# Side-chain chemistry of a minibinder against a HEPN domain-containing protein

A helical surface that mixes exposed nonpolar side chains with serines and charged groups poses a chemical problem: a binder must cover the nonpolar parts without stripping water from polar groups it cannot pair with. Such a site on a HEPN domain-containing protein was the target of a 66-residue minibinder. All structures and outcomes here were computed predictions, untested by experiment.

Target sequence: MTIKILLEKYRKASYAYSYALQQNYSYALRQNYSSEEADQKLQSIGRDLDEAGFNLRKAVEPYGSDYLNKMSSLIITQLYKQGSYISALIDNKEKYLIKAFEDFNKASEAVDKFIEELDL

Starting binder sequence: DVVEALKEAAEDPGFYSPEFVPFVRSVVEIFKDSDESEELKEAIEEILDEGGVDPEDAEEVREILR

This is the structural model for those sequences.
Amino acid sequence: MTIKILLEKYRKASYAYSYALQQNYSYALRQNYSSEEADQKLQSIGRDLDEAGFNLRKAVEPYGSDYLNKMSSLIITQLYKQGSYISALIDNKEKYLIKAFEDFNKASEAVDKFIEELDL
Amino acid sequence: DVVEALKEAAEDPGFYSPEFVPFVRSVVEIFKDSDESEELKEAIEEILDEGGVDPEDAEEVREILR
Repeated sequence: MTIKILLEKYRKASYAYSYALQQNYSYALRQNYSSEEADQKLQSIGRDLDEAGFNLRKAVEPYGSDYLNKMSSLIITQLYKQGSYISALIDNKEKYLIKAFEDFNKASEAVDKFIEELDL
Repeated sequence: DVVEALKEAAEDPGFYSPEFVPFVRSVVEIFKDSDESEELKEAIEEILDEGGVDPEDAEEVREILR
């Protein structure tokens, strides 16, 4: 499986997790409670994200510690910016939401660019 | 480096939101058998020691780090 396929799986898992968090939050607000089924599904999608990230990191390891450190930093930044984006949604702060979304996209593009450079 | 990325994140007021525990879980799982694993865990413990994290979340994070 190529690194580009592993990156695509990671990005899909990241999007699915972000979407599941948004839905779970919206559900809790409308129903004034959370459900155990929604929480279990969220945990399962979170495990999918973790597995995809692990597989991507393992694929980068043979390129050496410098490349691994760069990818690791980019993954951590992407995960944190995702959290900041969800936090901005919860707080309903339009100004912070736009910046948080832009920062998340920028972090994702940095991962994409790094992977493209490895394929060369 | 990875520690610097974590420290930048810790300076964001939103970092200690409900998403902090899932963030830590993902970091630990993604890097669990890597050379960085212990460095990352130490950095997370340092963040917890700074006291910005809700006590219940901090306990959950320490369980993840074990």

A script chose the mutations. Each variant was built on, and compared with, the working design, meaning the best binder up to that point.

## The nonpolar patch and its borders

The first variant changed Asp12 to Glu and Phe31 to Asp. Asp12, in a loop, had hydrogen-bonded to target Tyr80, while Phe31, in helix 2, had rested against target Arg57, Ser72 and Ile76. The predicted effect was a large reduction in binding. No reliable binding pose emerged, possibly because a carboxylate was poorly suited to covering target Ile76, although the mutations were not separated.

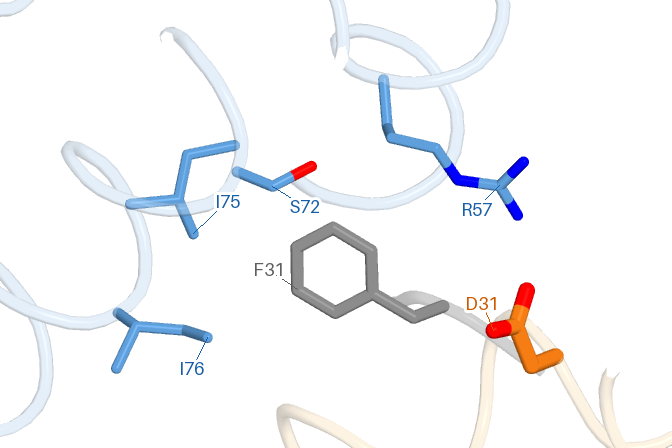
Phe31 to Asp, overlaid on the earlier pose, with the old side chain gray, the new one orange, and target Arg57, Ser72, Ile75 and Ile76 blue. These views use one predicted model apiece and draw its polar contacts as dashes; the text follows the consensus of the predictions, so the two can differ.

Glu19 to Asn came with Phe31 to Tyr. Glu19, at the other end of helix 2, had contacted target Leu21, Gly83 and Ile86. The pair sharply lowered predicted affinity, and the binder could not be placed with confidence. Burying the tyrosine hydroxyl may have been costly, but no contacts were available to support this.

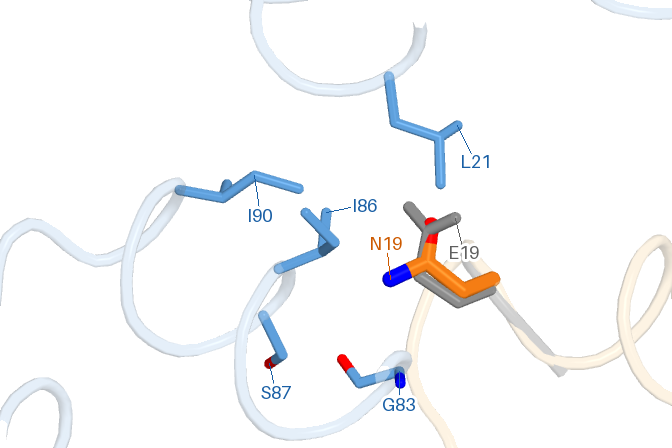
Glu19 to Asn, overlaid on the earlier pose, near target Leu21, Gly83 and Ile86.

Gly14 to Leu, Val27 to Met, Glu29 to Thr and Glu36 to Ser were combined. Glu29 had lain against target Asp50, whereas Gly14 had only grazed target Ser87, Val27 target Ile76 and Leu79, and Glu36 target Asn69. The set was a major setback for modelled binding. With no dependable pose, the cause remained unclear.

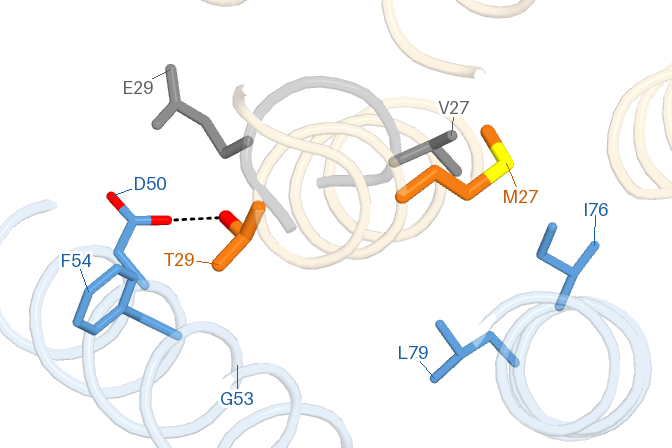
Glu29 to Thr and Val27 to Met, with target Asp50, Phe54, Ile76 and Leu79.

Ala5 to Val in helix 1 accompanied Phe23 to Asn in helix 2. Ala5 had touched target Ser73, and Phe23 had covered target Ile76, Leu79 and Tyr80. The computed effect was weaker binding. Val5 additionally reached target Ile76 and Thr77, but Asn23 kept only target Leu79, hydrogen-bonding to its backbone. The lost aromatic cover probably outweighed these gains.

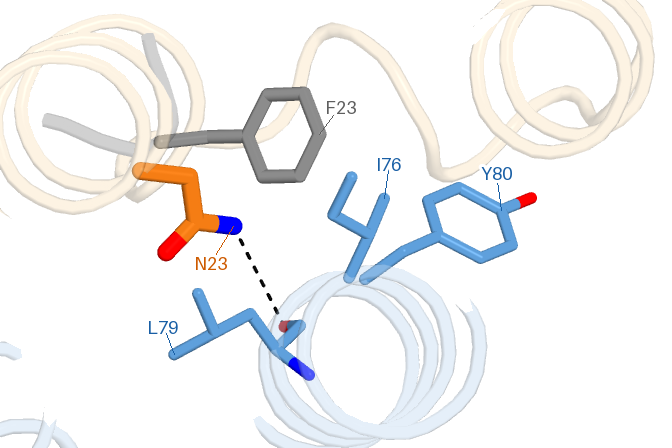
Phe23 to Asn, with target Ile76, Leu79 and Tyr80.

## The binder's loops and the Asp50 side of the target

Phe15 to Met was paired with Glu29 to Tyr. Loop residue Phe15 had scarcely reached target Tyr80, and Glu29 had sat against target Asp50. The pair raised predicted affinity and entered the working design. Met15 met target Lys81, Ser84 and Asp103, while Tyr29 spread across target Asp50, Glu51 and Phe54. Broader packing and the removal of an acid from acidic surroundings may both have helped.

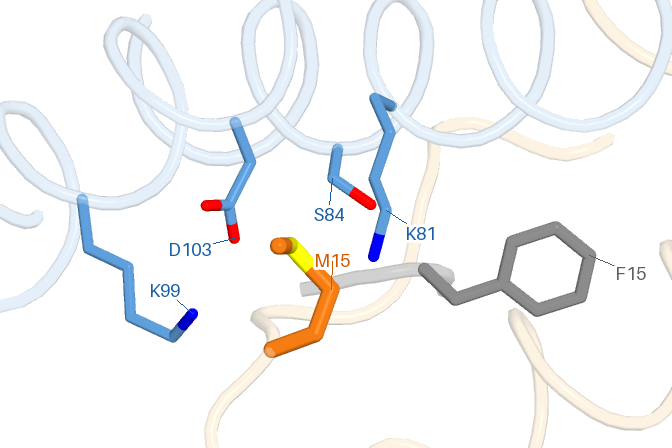
Phe15 to Met, with the old binder overlaid on the new pose, near target Lys81, Ser84 and Asp103.

Asp12 to Trp and Pro18 to Gln followed. Asp12 had by then formed a salt bridge with target Lys81, and Pro18, early in helix 2, had contacted target Tyr80 and Gly83. This was a setback for expected binding. Trp12 lay against target Tyr80 and Ser84, but Gln18 found no steady partner, and binder Leu6 and Ala10 left Tyr80. The indole apparently did not repay the lost packing and charge pairing.

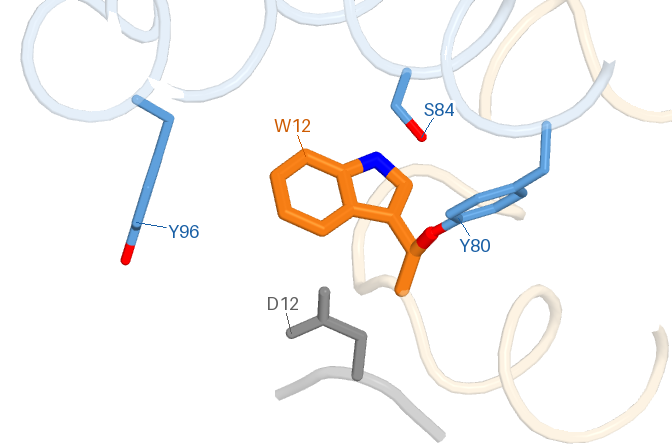
Asp12 to Trp, with the old binder overlaid on the new pose, near target Tyr80, Ser84 and Tyr96.

Asp1 to Leu was tested with Glu36 to Lys. Asp1 had made a backbone hydrogen bond to target Ser73, and Glu36, in helix 3, had skimmed target Asn69. The predicted result was much weaker binding. The pose changed, placing Leu1 against target Gly53, Phe54, Ile75 and Leu79 and leaving Lys36 without a steady contact. A nonpolar terminus may have favored this alternative placement.

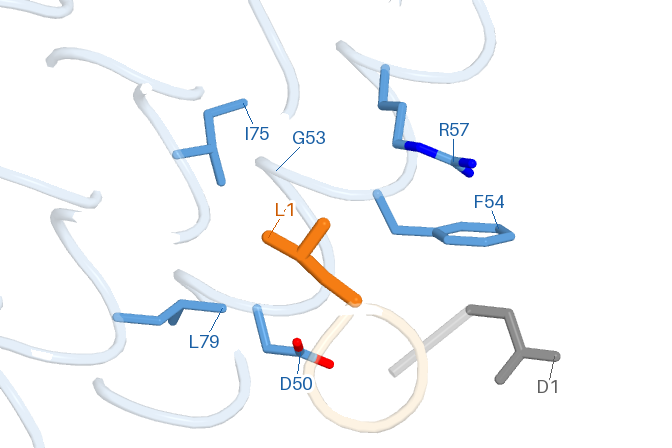
Asp1 to Leu, with the old binder overlaid on the new pose, near target Asp50, Phe54, Ile75 and Leu79.

Another variant carried Tyr16 to Leu, Tyr29 to Lys, Asp33 to Phe and Ser34 to Ala. Loop residue Tyr16 had hydrogen-bonded to target Asp91 amid broad packing, and Tyr29 had covered target Asp50, Glu51 and Phe54. After helix 2, Asp33 had formed salt bridges with target Arg57 and Lys58, and Ser34 had brushed Arg57. The mutations lowered modelled affinity. Lys29 paired with target Asp50, but the Leu16 side chain kept only target Tyr96, Phe33 kept only target Phe54, and Ala34 remained marginal. Losing the Asp33 salt bridges plausibly contributed.

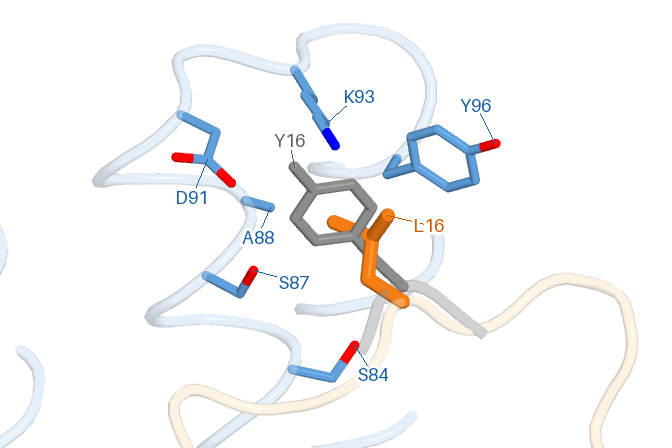
Tyr16 to Leu, with target Ser84, Ser87, Asp91 and Tyr96.

Leu6 to Gln came with Tyr16 to Phe. Leu6, in helix 1, had leaned on target Tyr80, and Tyr16 had bonded to target Ser84 and Asp91. The combination was a severe setback for predicted binding. The binder adopted a different pose in which neither new residue held a steady contact, so the contacts did not reveal which mutation was responsible.

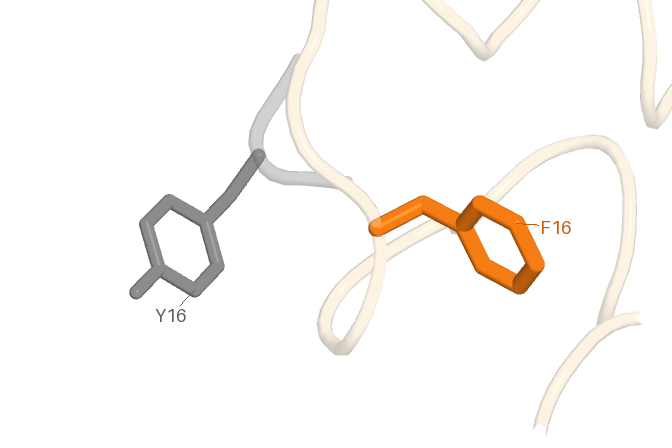
Tyr16 to Phe, with the old binder overlaid on the new pose and no target residue close enough to draw.

Tyr29 to His and Ile30 to Tyr altered neighbors in helix 2. Tyr29 had spanned target Asp50, Glu51 and Phe54, and Ile30 had nestled among target Asp50, Gly53, Phe54, Arg57 and Ile75. Their computed effect was to reduce binding. His29 hydrogen-bonded to target Glu51, while Tyr30 retained target Gly53, Arg57 and Ile75 but lost a backbone hydrogen bond to Arg57. Neither covered target Phe54, which may explain the decline.

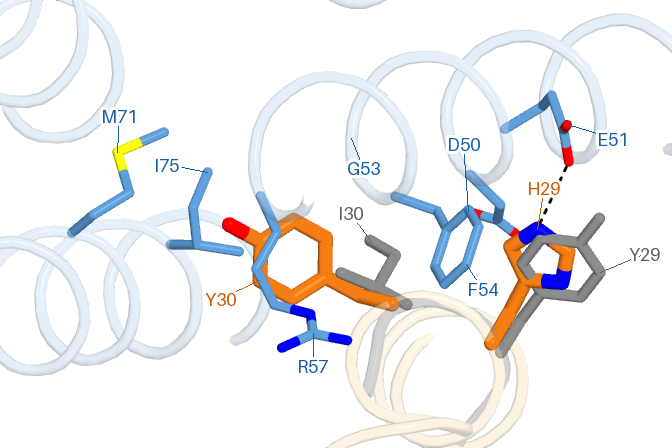
Ile30 to Tyr and Tyr29 to His, with target Asp50, Glu51, Phe54 and Arg57.

## The binder's helices and their adjoining loops

Ala5 to Ile was combined with Phe31 to Met. Ala5 had contacted only target Ser73, while Phe31 had met target Arg57, Ser72, Ile75 and Ile76. The pair raised expected affinity and was carried forward. Ile5 extended across target Ser73, Ile76, Thr77 and Tyr80, whereas Met31 retained only target Arg57 and Ser72. Fuller packing by helix 1 was a likely contributor, though the flexible methionine may also have eased the fit.

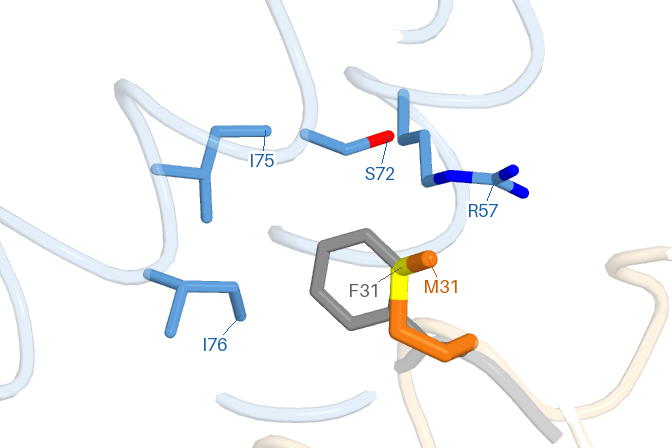
Phe31 to Met, with target Arg57, Ser72, Ile75 and Ile76.

Met15 to Ile, Tyr29 to Arg, Lys32 to Arg and Gly52 to Ala came together. Met15 had touched target Tyr80 and Gly83, Tyr29 target Asp50 and Phe54, and Lys32 target Phe54; Gly52 had no steady partner. The set was essentially neutral for predicted binding. Ile15 kept the same neighbors, Ala52 stayed unengaged, and Arg29 and Arg32 formed salt bridges with target Asp50 and Glu51, respectively. These may merely have offset reduced packing against target Phe54.

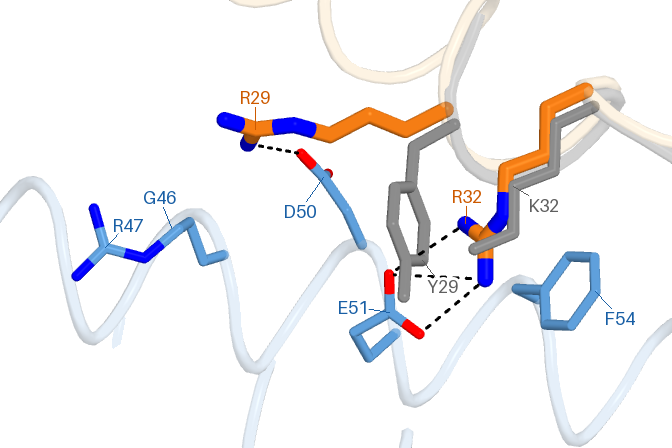
Tyr29 to Arg and Lys32 to Arg, with target Arg47, Asp50, Glu51 and Phe54.

The next variant changed Asp1 to Glu, Ile5 to Met, Tyr16 to Ile and Phe23 to Ile. Asp1 had bonded to target Ser73, Ile5 and Phe23 had shared target Ile76 and Tyr80, and Tyr16 now only grazed target Ser87. The modelled effect was a large loss of binding, with no reliable pose. Reshaping both side chains over the nonpolar patch was a plausible but unconfirmed cause.

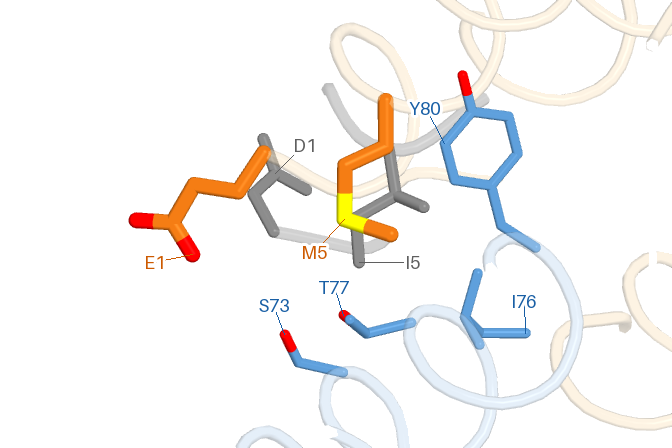
Ile5 to Met and Asp1 to Glu, with target Ser73, Ile76, Thr77 and Tyr80.

## Around target Ser87 and along binder helix 2

Tyr16 to Ser was paired with Lys32 to Arg. Tyr16 had made little contact with target Ser87, and Lys32 had rested on target Phe54. The pair increased predicted affinity and was retained. Ser16 hydrogen-bonded to target Ser87 through both backbone and side chain, Arg32 stayed on target Phe54, and binder Asp33 regained a salt bridge with target Arg57. A small polar residue may have let the loop settle closer, although its effect was not isolated.

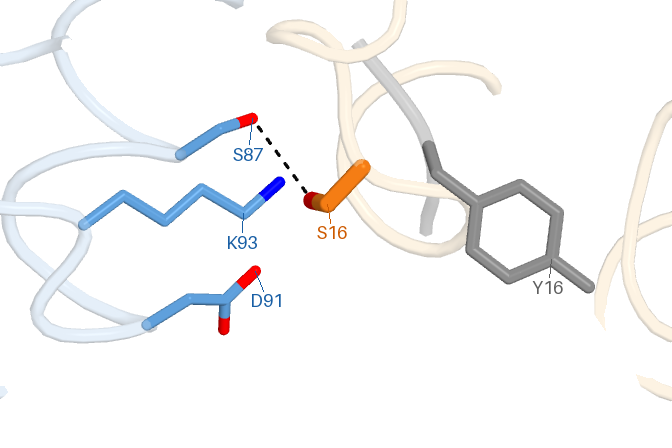
Tyr16 to Ser, with target Ser87, Asp91 and Lys93.

Glu19 to Arg and Arg25 to Phe both lay in helix 2. Glu19 had contacted target Ile86 and Ser87, and Arg25 had paired with target Asp50. Together they were about neutral for computed binding. Arg19 formed a salt bridge with target Asp91, while Phe25 lay against target Arg47, suggesting that one charge pair had been traded for another.

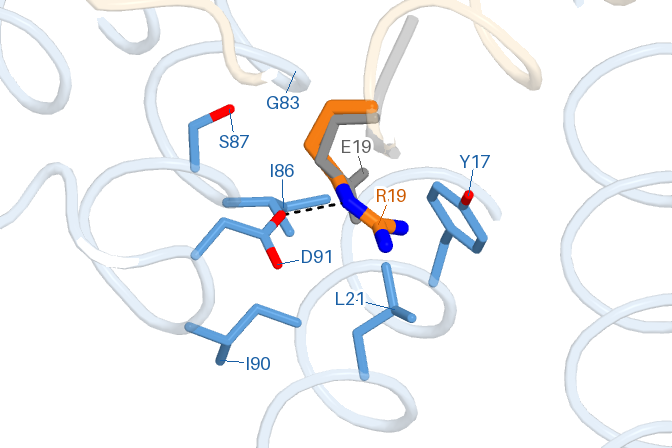
Glu19 to Arg, with target Gly83, Ile86, Ser87 and Asp91.

Ala9 to Met accompanied Glu19 to Trp. Ala9, in helix 1, had touched target Tyr80, and Glu19 target Ile86 and Ser87. The expected effect was to weaken binding. Met9 stayed on target Tyr80, and Trp19 reached target Tyr17, Leu21 and Gly83 and bonded to the backbone of Leu79. These added contacts did not explain the loss, though the extra bulk may have fitted poorly.

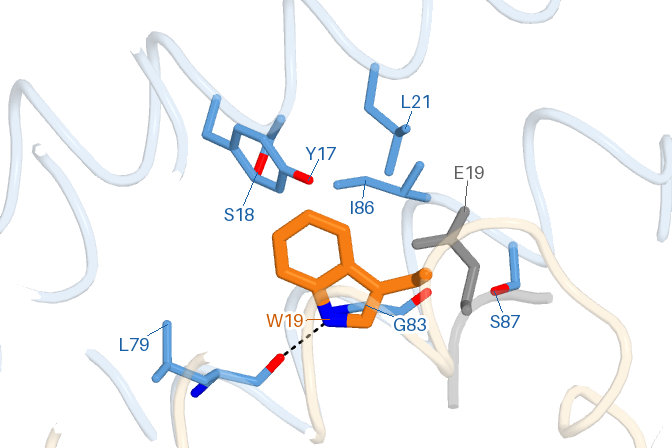
Glu19 to Trp, with target Tyr17, Leu21, Leu79 and Gly83.

Glu19 to Met was tested with Ser34 to Asp. Glu19 had adjoined target Ile86 and Ser87, and Ser34 had only skirted target Arg57. The pair left predicted affinity essentially unchanged. Met19 added target Leu21 and Gly83, and Asp34 paired with target Arg57. Loss of the salt bridge between binder Arg25 and target Asp50 may have cancelled these gains.

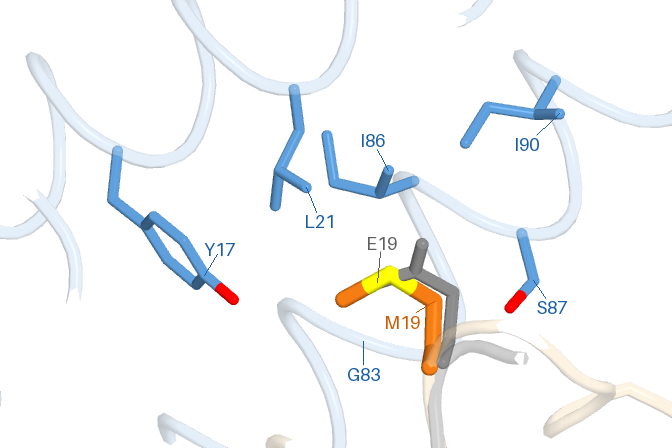
Glu19 to Met, with target Leu21, Gly83, Ile86 and Ser87.

Gly14 to Gln came with Ile30 to Phe. Loop residue Gly14 had lightly touched target Ser84, Ser87 and Lys93, while Ile30 had contacted target Asp50, Gly53, Phe54, Arg57 and Ile76. This was a large setback for modelled binding. Gln14 reached target Ser87 and Tyr96, and Phe30 exchanged target Asp50 for Ser72 and Ile75. Binder Val2, Pro13 and Arg25 lost interactions, so the larger ring may have shifted the binder.

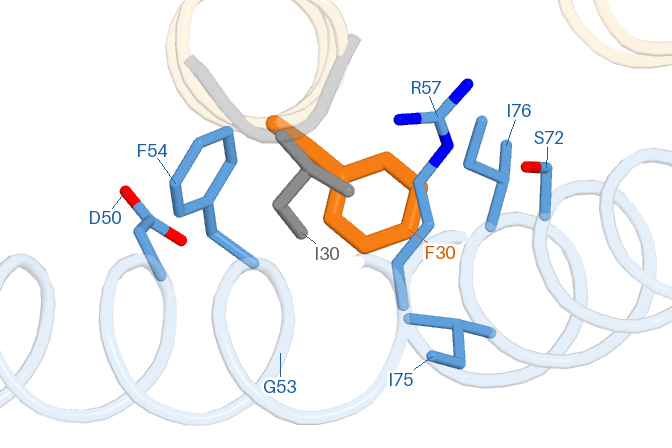
Ile30 to Phe, with target Gly53, Phe54, Arg57, Ser72 and Ile76.

Gly14 to Ala, Glu19 to Gly, Pro22 to Asp and Ala43 to Val were combined. Gly14 had skimmed target Ser84, Ser87 and Lys93, Glu19 had met target Ile86 and Ser87, and Pro22 in helix 2 had brushed target Tyr17; Ala43 in helix 3 had no steady contact. The predicted effect was improved binding, and the variant became the working design. Ala14 fitted against target Ser84 and Tyr96, Asp22 hydrogen-bonded to target Tyr17, and binder Glu8 paired with target Lys81, while Gly19 and Val43 made little or no contact. The new interactions probably helped, but no single mutation could be credited.

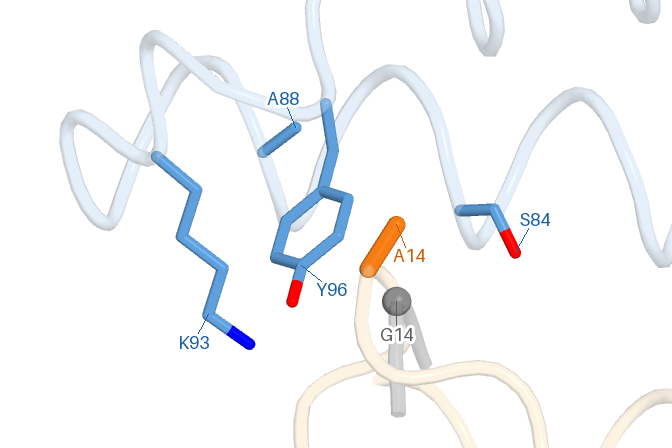
Gly14 to Ala, with target Ser84, Ala88, Lys93 and Tyr96.

## The whole interface

That variant was the best overall, with a confidently modelled interface and far better predicted binding than the starting design.

Final binder sequence: DVVEILKEAAEDPAMSSPGFVDFVRSVVYIMRDSDESEELKEVIEEILDEGGVDPEDAEEVREILR

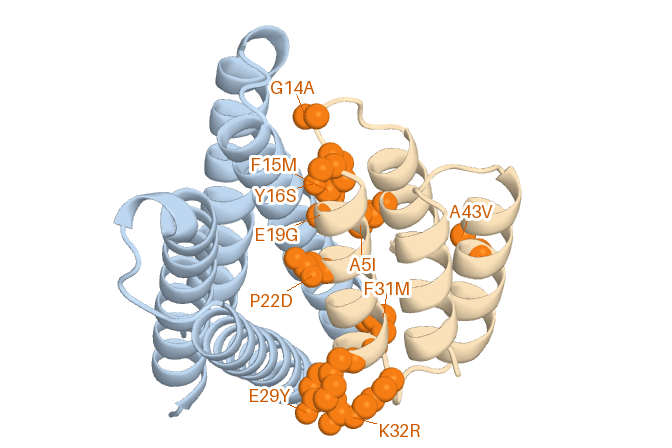
The final complex, with the target pale blue, the binder pale orange and side chains that differ from the start as orange spheres.

The predictions favored nonpolar cover over target Ile76, Leu79 and Tyr80, supplied by a branched side chain at binder position 5 and phenylalanine at 23. Beside it, binder Ile30 and Tyr29 covered target Phe54, Met31 lay against target Arg57 and Ser72, and Asp33 supplied an acid for target Arg57 and Lys58. At the other end, the favored binder had small loop residues, with Ala14 against target Tyr96 and Ser16 bonding to target Ser87, alongside nonpolar Met15 on target Tyr80 and a hydrogen-bond acceptor, Asp22, for target Tyr17. Binder position 19 appeared permissive, accepting Arg, Met or Gly.

The predictions disfavored variants that replaced binder Phe23, put an aromatic ring at position 30, made position 31 polar or charged, or placed leucine at the amino terminus. New salt bridges brought no clear predicted gain when other interactions were lost. Because every variant carried several mutations, these preferences remained inferences from combinations.